Scientist: The target is Pleckstrin homology-like domain family A member 2: MKTPGEVLREGELEKRSDSLFQLWKKKRGVLTPDRLSLFPAGAGARPKELRFHSILKVDCVERTGKYVYFTIVTTDRKEIDFRCAGESCWSAAITLALIDFQNRRALQDFRGRQERAAPAPAPPGPRSS

The starting nanobody, numbered sequentially along its chain, is: EVQLVESGGGLVQPGGSLRLSCAASGFTFSSYYMSWVRQAPGKGLEWVATIKRLGTTTDYVDSVKGRFTISRDNAKKSLYLQMNSLRAEDTAVYYCAKIDIETGGIDSRGQGTLVTVSS

The predicted pose of the binder on its target:
Amino acid sequence: MKTPGEVLREGELEKRSDSLFQLWKKKRGVLTPDRLSLFPAGAGARPKELRFHSILKVDCVERTGKYVYFTIVTTDRKEIDFRCAGESCWSAAITLALIDFQNRRALQDFRGRQERAAPAPAPPGPRSS
Amino acid sequence: EVQLVESGGGLVQPGGSLRLSCAASGFTFSSYYMSWVRQAPGKGLEWVATIKRLGTTTDYVDSVKGRFTISRDNAKKSLYLQMNSLRAEDTAVYYCAKIDIETGGIDSRGQGTLVTVSS
């Protein structure tokens, strides 16, 4: 349970229903450095959490009329479709946050490998600047 | 322009199998849900099956569950319907349909391929 210390974006977007009905449902999105949280309209329902650890990519699908359509693809091959107002830039914001998350994770993995590698030998002295 | 061309229909005996194909062009195939719909002689259009963009989620009308399998190959821009254990009531013209991303309704369909299930 990582509480966002920083909200990168908050606002409305629509999520496509998973059912055959395929209706677009309004959600309040809250984007943080590690996830996208989707709060349903109305009281009582728990938000859906899309953690970046489980997201493979954000796929921009189409811009038509007043909407931008995009899909979040999970690491277990699920697809979740969204649309938002064109000026809201949700797909770009999520994409940038995901890339930043992946870069931070890659840096942590590199540091972990470096710490398990052989220690530096005794230095002979500097050769260059 | 959107083009959807169905093939694979024909005459088959009850209990037999048939595989329908649909070649798609004129749009980004992998961006859209796709469906098969059918029209039996003298009847209205009936939804048969739908598949999401990646092919991992499908759904079917109850009368064909367990007998029909919808699938897609996005690299080949193709949609398929494997029909097993065919029955006389499956006789219809089968249409490949592109699903409107905004409304969820059919925005394009092909000319259809006839499937006749008869002795």
């Amino acid at each position: 349970m990582k509480t966002p210390g920083e909200v990168l974006r908050e606002g409305e977007l629509e999520k496509r229903s998973d059912s055959l009905f395929q209706l677009w449902k309004k959600k309040r999105g809250v984007l943080t450095p590690d996830r996208l949280s989707l709060f349903p309209a109305g009281a009582g329902a728990r938000p859906k959490e899309l953690r970046f650890h489980s997201i493979l990519k954000v796929d921009c699908v189409e811009r038509t009329g007043k909407y931008v359509y995009f899909t979040i693809v999970t690491t277990d091959r699920k697809e979740i479709d969204f649309r938002c107002a064109g000026e809201s830039c949700w797909s770009a914001a999520i994409t940038l946050a995901l890339i930043d998350f992946q870069n931070r994770r890659a840096l942590q993995d590199f540091r972990g490998r470096q710490e398990r590698a052989a220690p530096a030998p005794a230095p002979p002295g500097p050769r260059s600047s | 322009e959107v083009q959807l061309v169905e093939s694979g229909g024909g005459l088959v005996q009850p209990g037999g199998s048939l595989r329908l194909s649909c070649a798609a062009s004129g749009f980004t195939f992998s961006s859209y849900y796709m469906s098969w719909v059918r029209q039996a002689p003298g009847k209205g259009l009936e939804w048969v099956a739908t598949i999401k963009r990646l092919g991992t989620t499908t759904d079917y009308v109850d009368s064909v569950k367990g007998r029909f399998t919808i699938s897609r190959d996005n690299a080949k821009k193709s949609l398929y319907l494997q029909m097993n254990s065919l029955r006389a009531e499956d006789t219809a013209v089968y249409y490949c349909a592109k699903i409107d991303i905004e409304t969820g309704g059919i925005d394009s369909r092909g000319q259809g391929t006839l499937v006749t299930v008869s002795s």

Every structure and outcome here reflects a computed view of the interface, and none is a laboratory measurement.

What happens with Gly55Arg + Ile101Phe in the binder?

Colleague: It underperforms badly in silico. In the starting design, CDR2's Gly55 grazes target Glu79, while CDR3's Ile101 rests against target Tyr69 and makes a backbone hydrogen bond to Trp24. The mutant cannot be placed reliably. Added bulk may crowd either site, but neither mutation can be singled out.

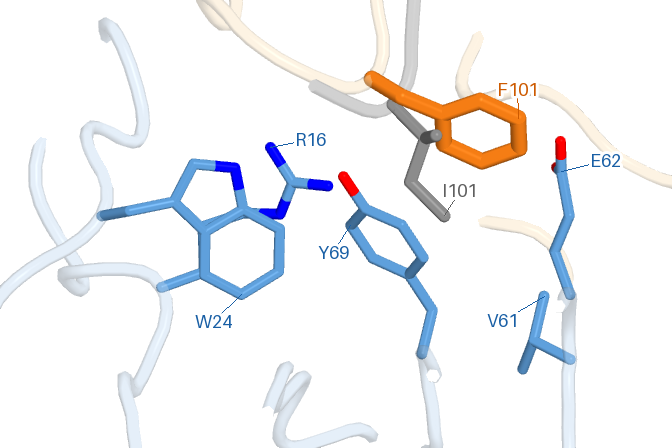
Ile101Phe, with the old side chain gray, the new one orange, and target residues including Trp24 and Tyr69 blue. Throughout, dashed lines are the polar contacts of just the one model drawn; the discussion ignores those that don't recur across predictions.

Scientist: How does Tyr33His + Ile101Glu fare?

Colleague: It is a much poorer predicted binder, with no dependable pose. Tyr33, in CDR1, lies against target Arg16, Gln22 and Asp81, hydrogen bonding to the last. Histidine may not reproduce that fit, and glutamate at 101 could be repelled by target Glu62.

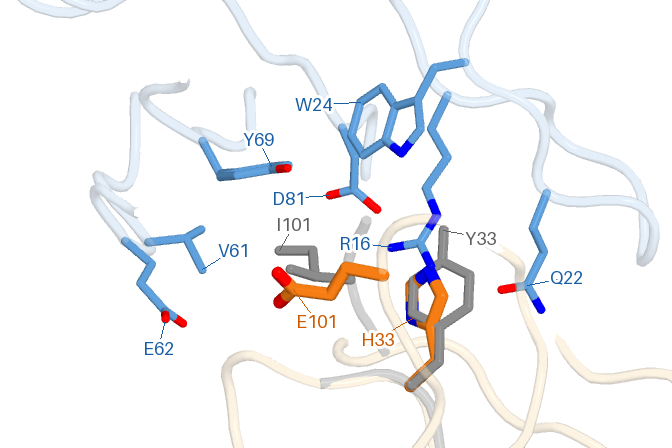
Tyr33His + Ile101Glu laid onto the earlier pose, near target Arg16, Glu62 and Asp81.

Scientist: And Lys52Asn + Asp59Ile, both in CDR2?

Colleague: That pair is predicted to be severely damaging. Binder Lys52 forms a salt bridge with target Asp18 and touches Glu79, whereas binder Asp59 only brushes target Leu20. No convincing complex emerges, perhaps because a positive charge is removed from between two acids.

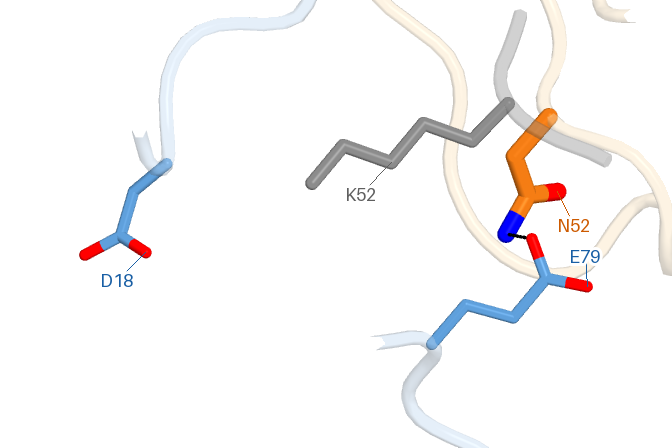
Lys52Asn beside target Asp18 and Glu79.

Scientist: What about Thr50Asn + Leu54Arg?

Colleague: It is computed to be highly unfavorable, and its placement is uncertain. Binder Thr50 hardly reaches target Gln22, but Leu54 sits against target Val73 and Glu79, with a backbone hydrogen bond to the latter. A long, charged arginine may suit that partly nonpolar spot less well.

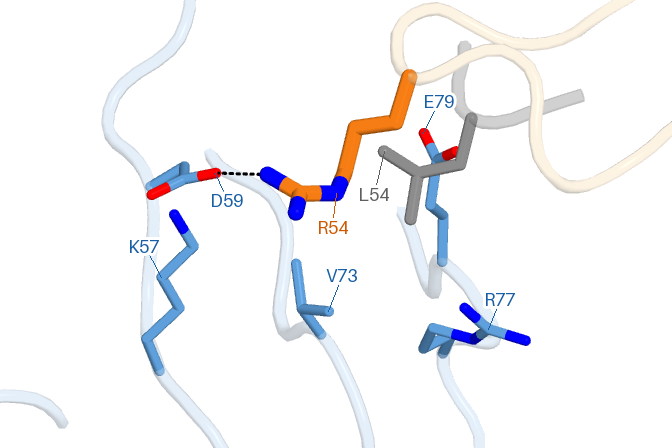
Leu54Arg among target Lys57, Val73, Arg77 and Glu79.

Scientist: Suppose the mutations are Arg53Ser + Leu54Asp.

Colleague: The mutant underperforms in silico. Binder Arg53 normally makes a salt bridge to target Asp59, a hydrogen bond to Thr71 and a backbone bond to Glu79. The nanobody now adopts a different pose, in which neither new residue keeps a steady contact. Losing a positive charge and adding a negative one plausibly mismatches this acidic surface.

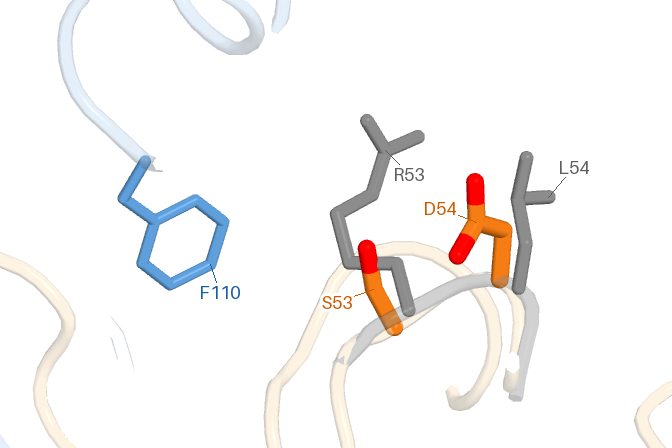
Arg53Ser + Leu54Asp with target Phe110, the old binder laid onto the new pose.

Scientist: What does Asp59Phe + Glu102Pro do?

Colleague: It outperforms the starting design in silico and becomes the baseline. Where aspartate scarcely touched, Phe59 lies along the target loop at Asp18, Ser19 and Leu20. Pro102 keeps the backbone bond to target Trp24 and adds packing against Glu62 and Tyr69. Binder Arg53 trades its salt bridge with target Asp59 for one with Glu79, and framework Trp47 gains target Phe21, although binder Tyr32 and Ile101 each lose a hydrogen bond. Broader packing may explain the gain, with either mutation contributing.

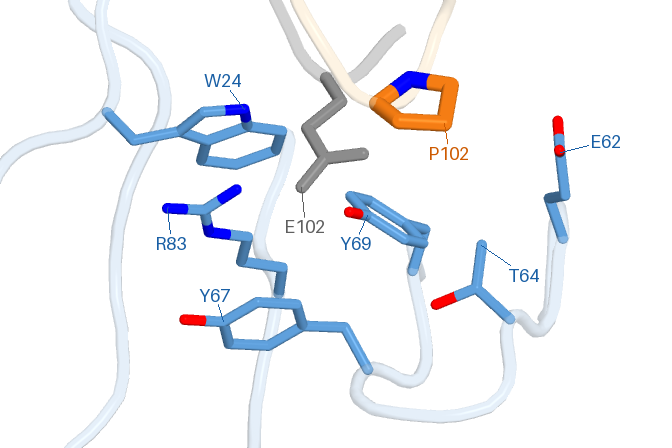
Glu102Pro near target Trp24, Glu62, Tyr69 and Arg83.

Scientist: With those carried forward, how is Tyr33Arg + Ile101Thr?

Colleague: It is a poorer predicted binder than the baseline. Arg33 forms a salt bridge with target Asp81, but also sits close to the like charge of Arg16. Thr101 hydrogen bonds to target Glu62 and retains Tyr69, while losing isoleucine's contact with Val61. Repulsion and lost packing may outweigh the new polar bonds.

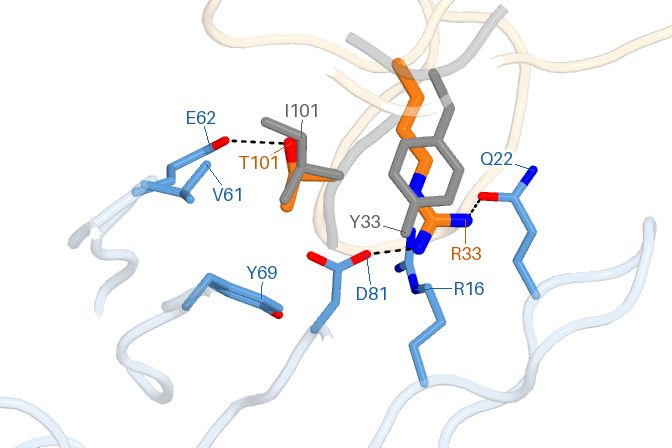
Tyr33Arg + Ile101Thr with target Arg16, Val61, Glu62 and Asp81.

Scientist: And Phe59Val + Thr103Val?

Colleague: This is computed to be unfavorable. Val59 still meets target Ser19 and Leu20 but misses Asp18, and binder position 103 loses its faint touch on target Gln22. Binder Tyr33 and Ile101 also shed packing, so the smaller side chain at 59 may support the wider interface less well.

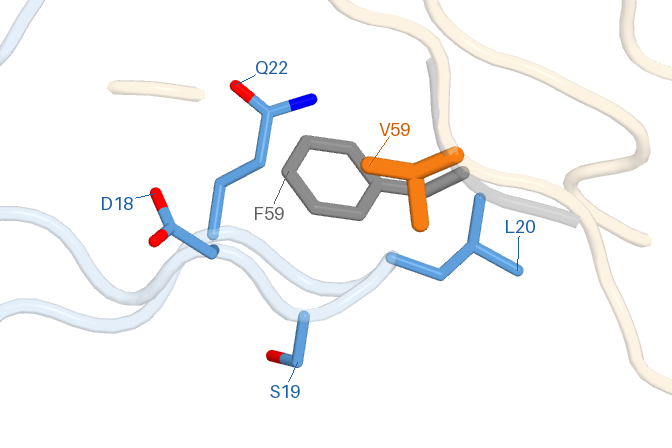
Phe59Val beside target Asp18, Ser19, Leu20 and Gln22.

Scientist: How does Thr56Gly + Phe59Asp compare?

Colleague: It underperforms by a wide margin in silico. Glycine gives up Thr56's hydrogen bond to the backbone of target Arg77, and aspartate retains only Leu20 of phenylalanine's target contacts. The salt bridge from binder Lys52 to target Asp18 also disappears, suggesting that CDR2 loosens in several places.

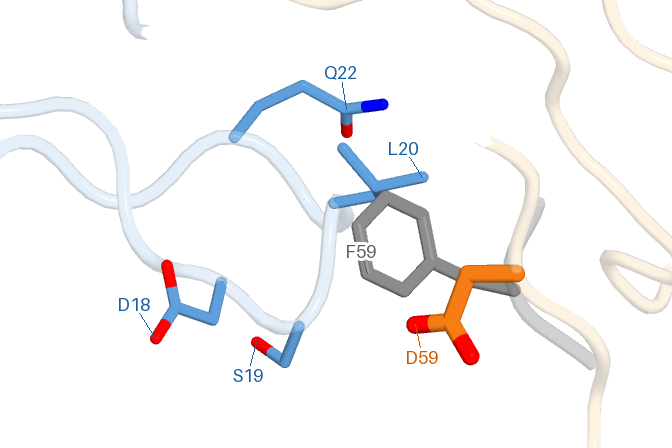
Phe59Asp with target Asp18, Ser19 and Leu20.

Scientist: What if the pair is Phe59Asp + Ile101Arg?

Colleague: That is predicted to be tolerated, about level with the baseline, which stays. Binder position 59 loses nearly all its loop contact. Arg101, however, forms a salt bridge with target Glu62, lies against Tyr69 and makes a backbone bond to Trp24. A gain there may offset a loss at 59.

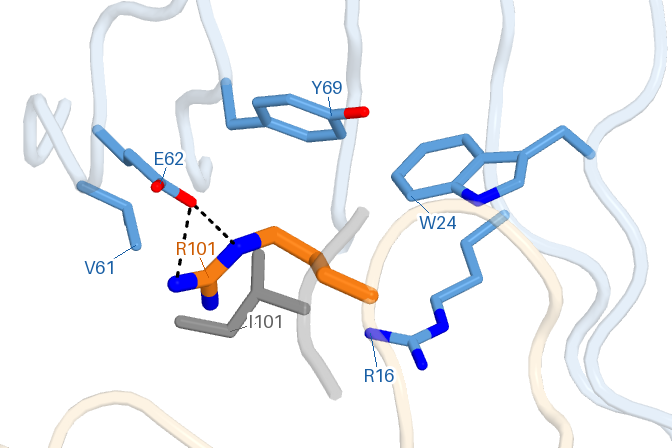
Ile101Arg near target Trp24, Glu62 and Tyr69.

Scientist: What comes of Thr57Glu + Asp100Trp?

Colleague: A poorer predicted binder. Both original residues make only glancing contact. Glu57 now rests on target Lys78 and bonds to the backbone of Glu79, while Trp100 meets target Glu62. But the pose shifts, taking binder Tyr33 off target Arg16 and Gln22, and binder Trp47 off Leu20. The new contacts apparently fail to repay those displaced.

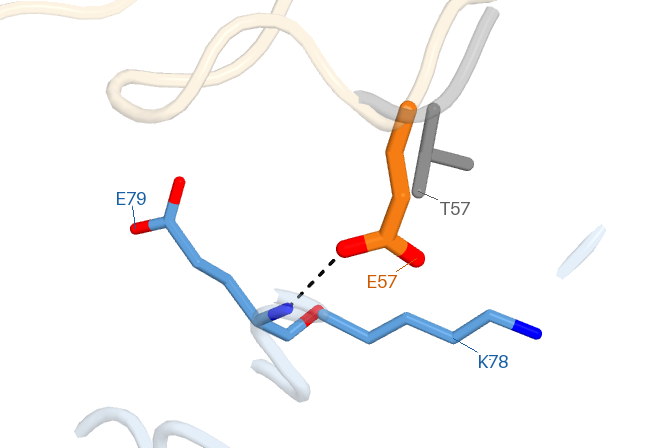
Thr57Glu beside target Lys78 and Glu79.

Scientist: How about Tyr33Arg + Pro102Val?

Colleague: It is predicted to be very damaging, leaving no trustworthy pose. Arginine at 33 may again conflict with target Arg16. Valine also removes the proline ring, which contacts target Glu62 and Tyr69 and may help shape CDR3.

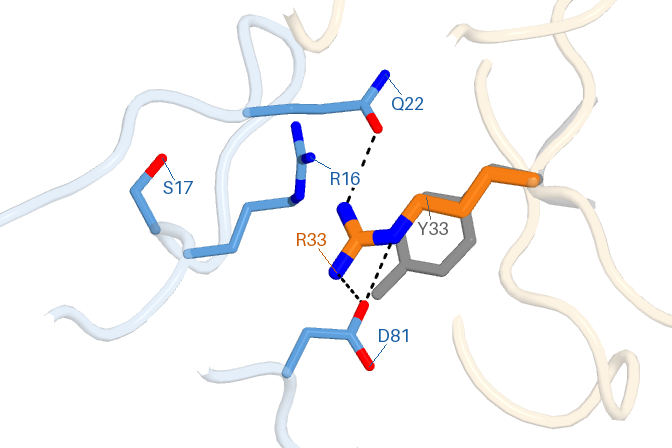
Tyr33Arg among target Arg16, Ser17, Gln22 and Asp81.

Scientist: And Tyr33Ala + Lys52Thr?

Colleague: That is computed to be strongly unfavorable, and the nanobody finds no clear position. Alanine offers little to replace tyrosine's packing. Threonine lacks the length and charge with which binder Lys52 engages target Asp18 and Glu79, so both losses could matter.

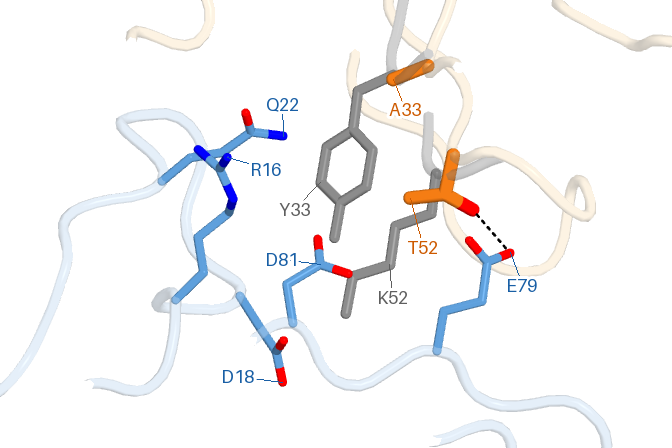
Tyr33Ala + Lys52Thr with target Arg16, Asp18, Glu79 and Asp81.

Scientist: What is the result for Thr50Val + Arg53Asp?

Colleague: It underperforms heavily in silico, without a reliable pose. Binder Thr50 only skims the target, but in the baseline Arg53 forms salt bridges with target Glu79 and Asp81. Reversing its charge probably turns attraction into repulsion.

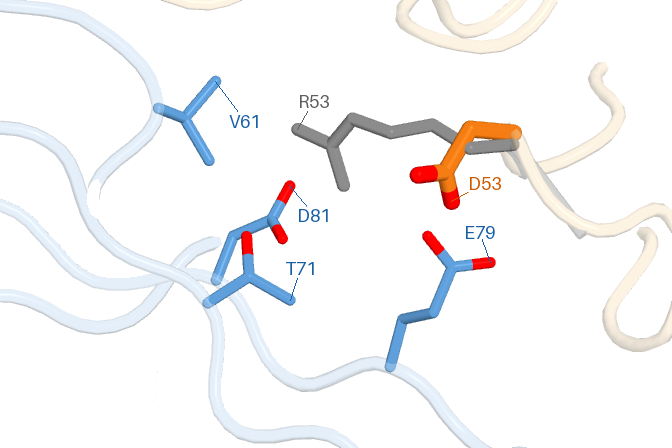
Arg53Asp laid onto the earlier pose, near target Thr71, Glu79 and Asp81.

Scientist: Consider Phe59Asp + Pro102Arg.

Colleague: It is a far poorer predicted binder. Both residues that added packing are gone, and no credible complex forms. This mutant differs from the starting design only by arginine instead of glutamate at 102, so arginine appears ill suited there, despite target Glu62 nearby. The contacts don't reveal why.

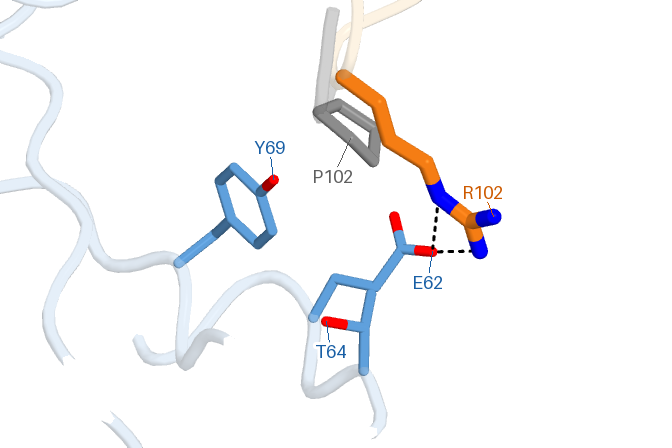
Pro102Arg beside target Glu62, Thr64 and Tyr69.

Scientist: Where does Arg53Lys + Ile101Tyr land?

Colleague: It is computed to be roughly neutral, so the baseline stands. Lys53 keeps the backbone bond to target Glu79 but lacks arginine's salt bridges. Tyr101 preserves isoleucine's contacts and adds hydrogen bonds to target Thr71 and Asp81. Those changes may cancel out.

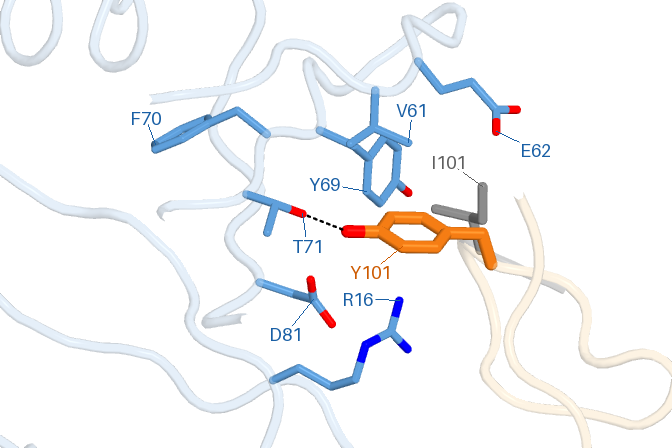
Ile101Tyr among target Val61, Tyr69, Thr71 and Asp81.

Scientist: What about Tyr33Leu + Ile101Arg?

Colleague: It is predicted to be highly advantageous and becomes the baseline. Leu33 gives up target Asp81 but still lies against Arg16 and Gln22. Arg101 loses target Val61, keeps Tyr69, forms a salt bridge with Glu62 and makes backbone bonds to Arg16 and Trp24. Binder Lys52 moves its salt bridge from target Asp18 to Asp81 and bonds to Gln22, while binder Arg53 switches from Glu79 to target Asp59. Leucine may free Asp81 for the lysine, and Arg101 now acts alongside Phe59, but the two mutations' shares are unresolved.

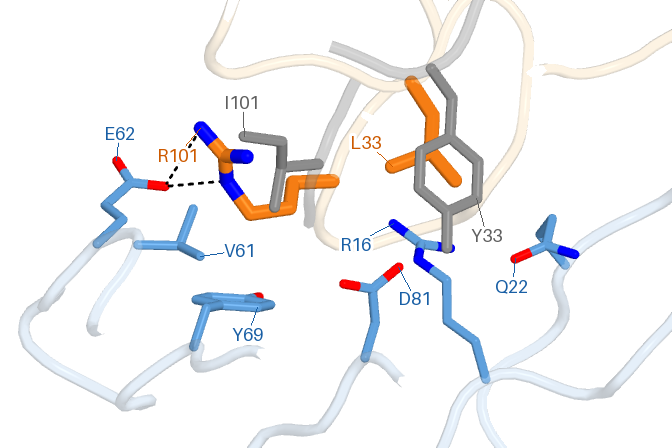
Tyr33Leu + Ile101Arg with target Arg16, Gln22, Glu62, Tyr69 and Asp81.

Scientist: Which design is best overall?

Colleague: The one carrying Tyr33Leu + Asp59Phe + Ile101Arg + Glu102Pro, a far better predicted binder than the start, with a confidently modelled interface: EVQLVESGGGLVQPGGSLRLSCAASGFTFSSYLMSWVRQAPGKGLEWVATIKRLGTTTFYVDSVKGRFTISRDNAKKSLYLQMNSLRAEDTAVYYCAKIDRPTGGIDSRGQGTLVTVSS

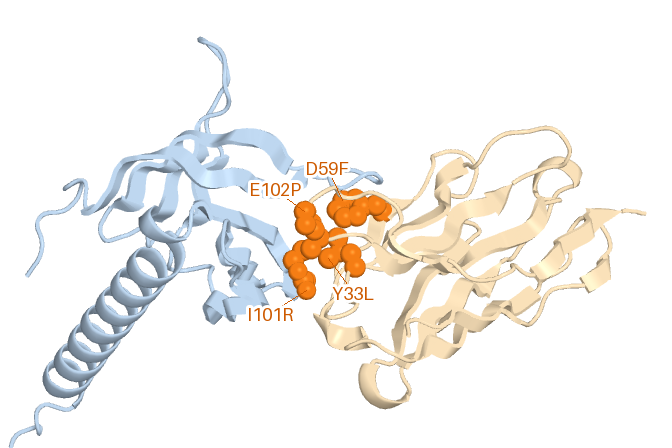
The final complex, with the target pale blue, the binder pale orange and the mutated side chains as orange spheres.

Scientist: So what does this target want from a binder?

Colleague: The predictions favor positive side chains placed against its acidic strands: binder Lys52 at target Asp81, Arg53 at target Asp59, and Arg101 at target Glu62. Binder residues 52 through 57 also hydrogen bond with target Glu79, largely through backbone atoms, while Leu54 covers target Val73 and Thr56 bonds to the backbone of target Arg77.

Around these, they favor nonpolar packing. Binder Trp47 and Phe59 put aromatic rings on the target loop around Leu20, an uncharged Leu33 lies against target Arg16 and Gln22, and Pro102 sits by target Trp24 and Arg83.

They disfavor mutants with acids at binder positions 53, 54 or 101, short neutral residues at 52, or new contacts that displace established ones. Positive charge also needs the right place, since mutants with arginine at 33, 54, 55 or 102 all underperform in silico. Because the mutations come in pairs, most of these single-position preferences remain inferences.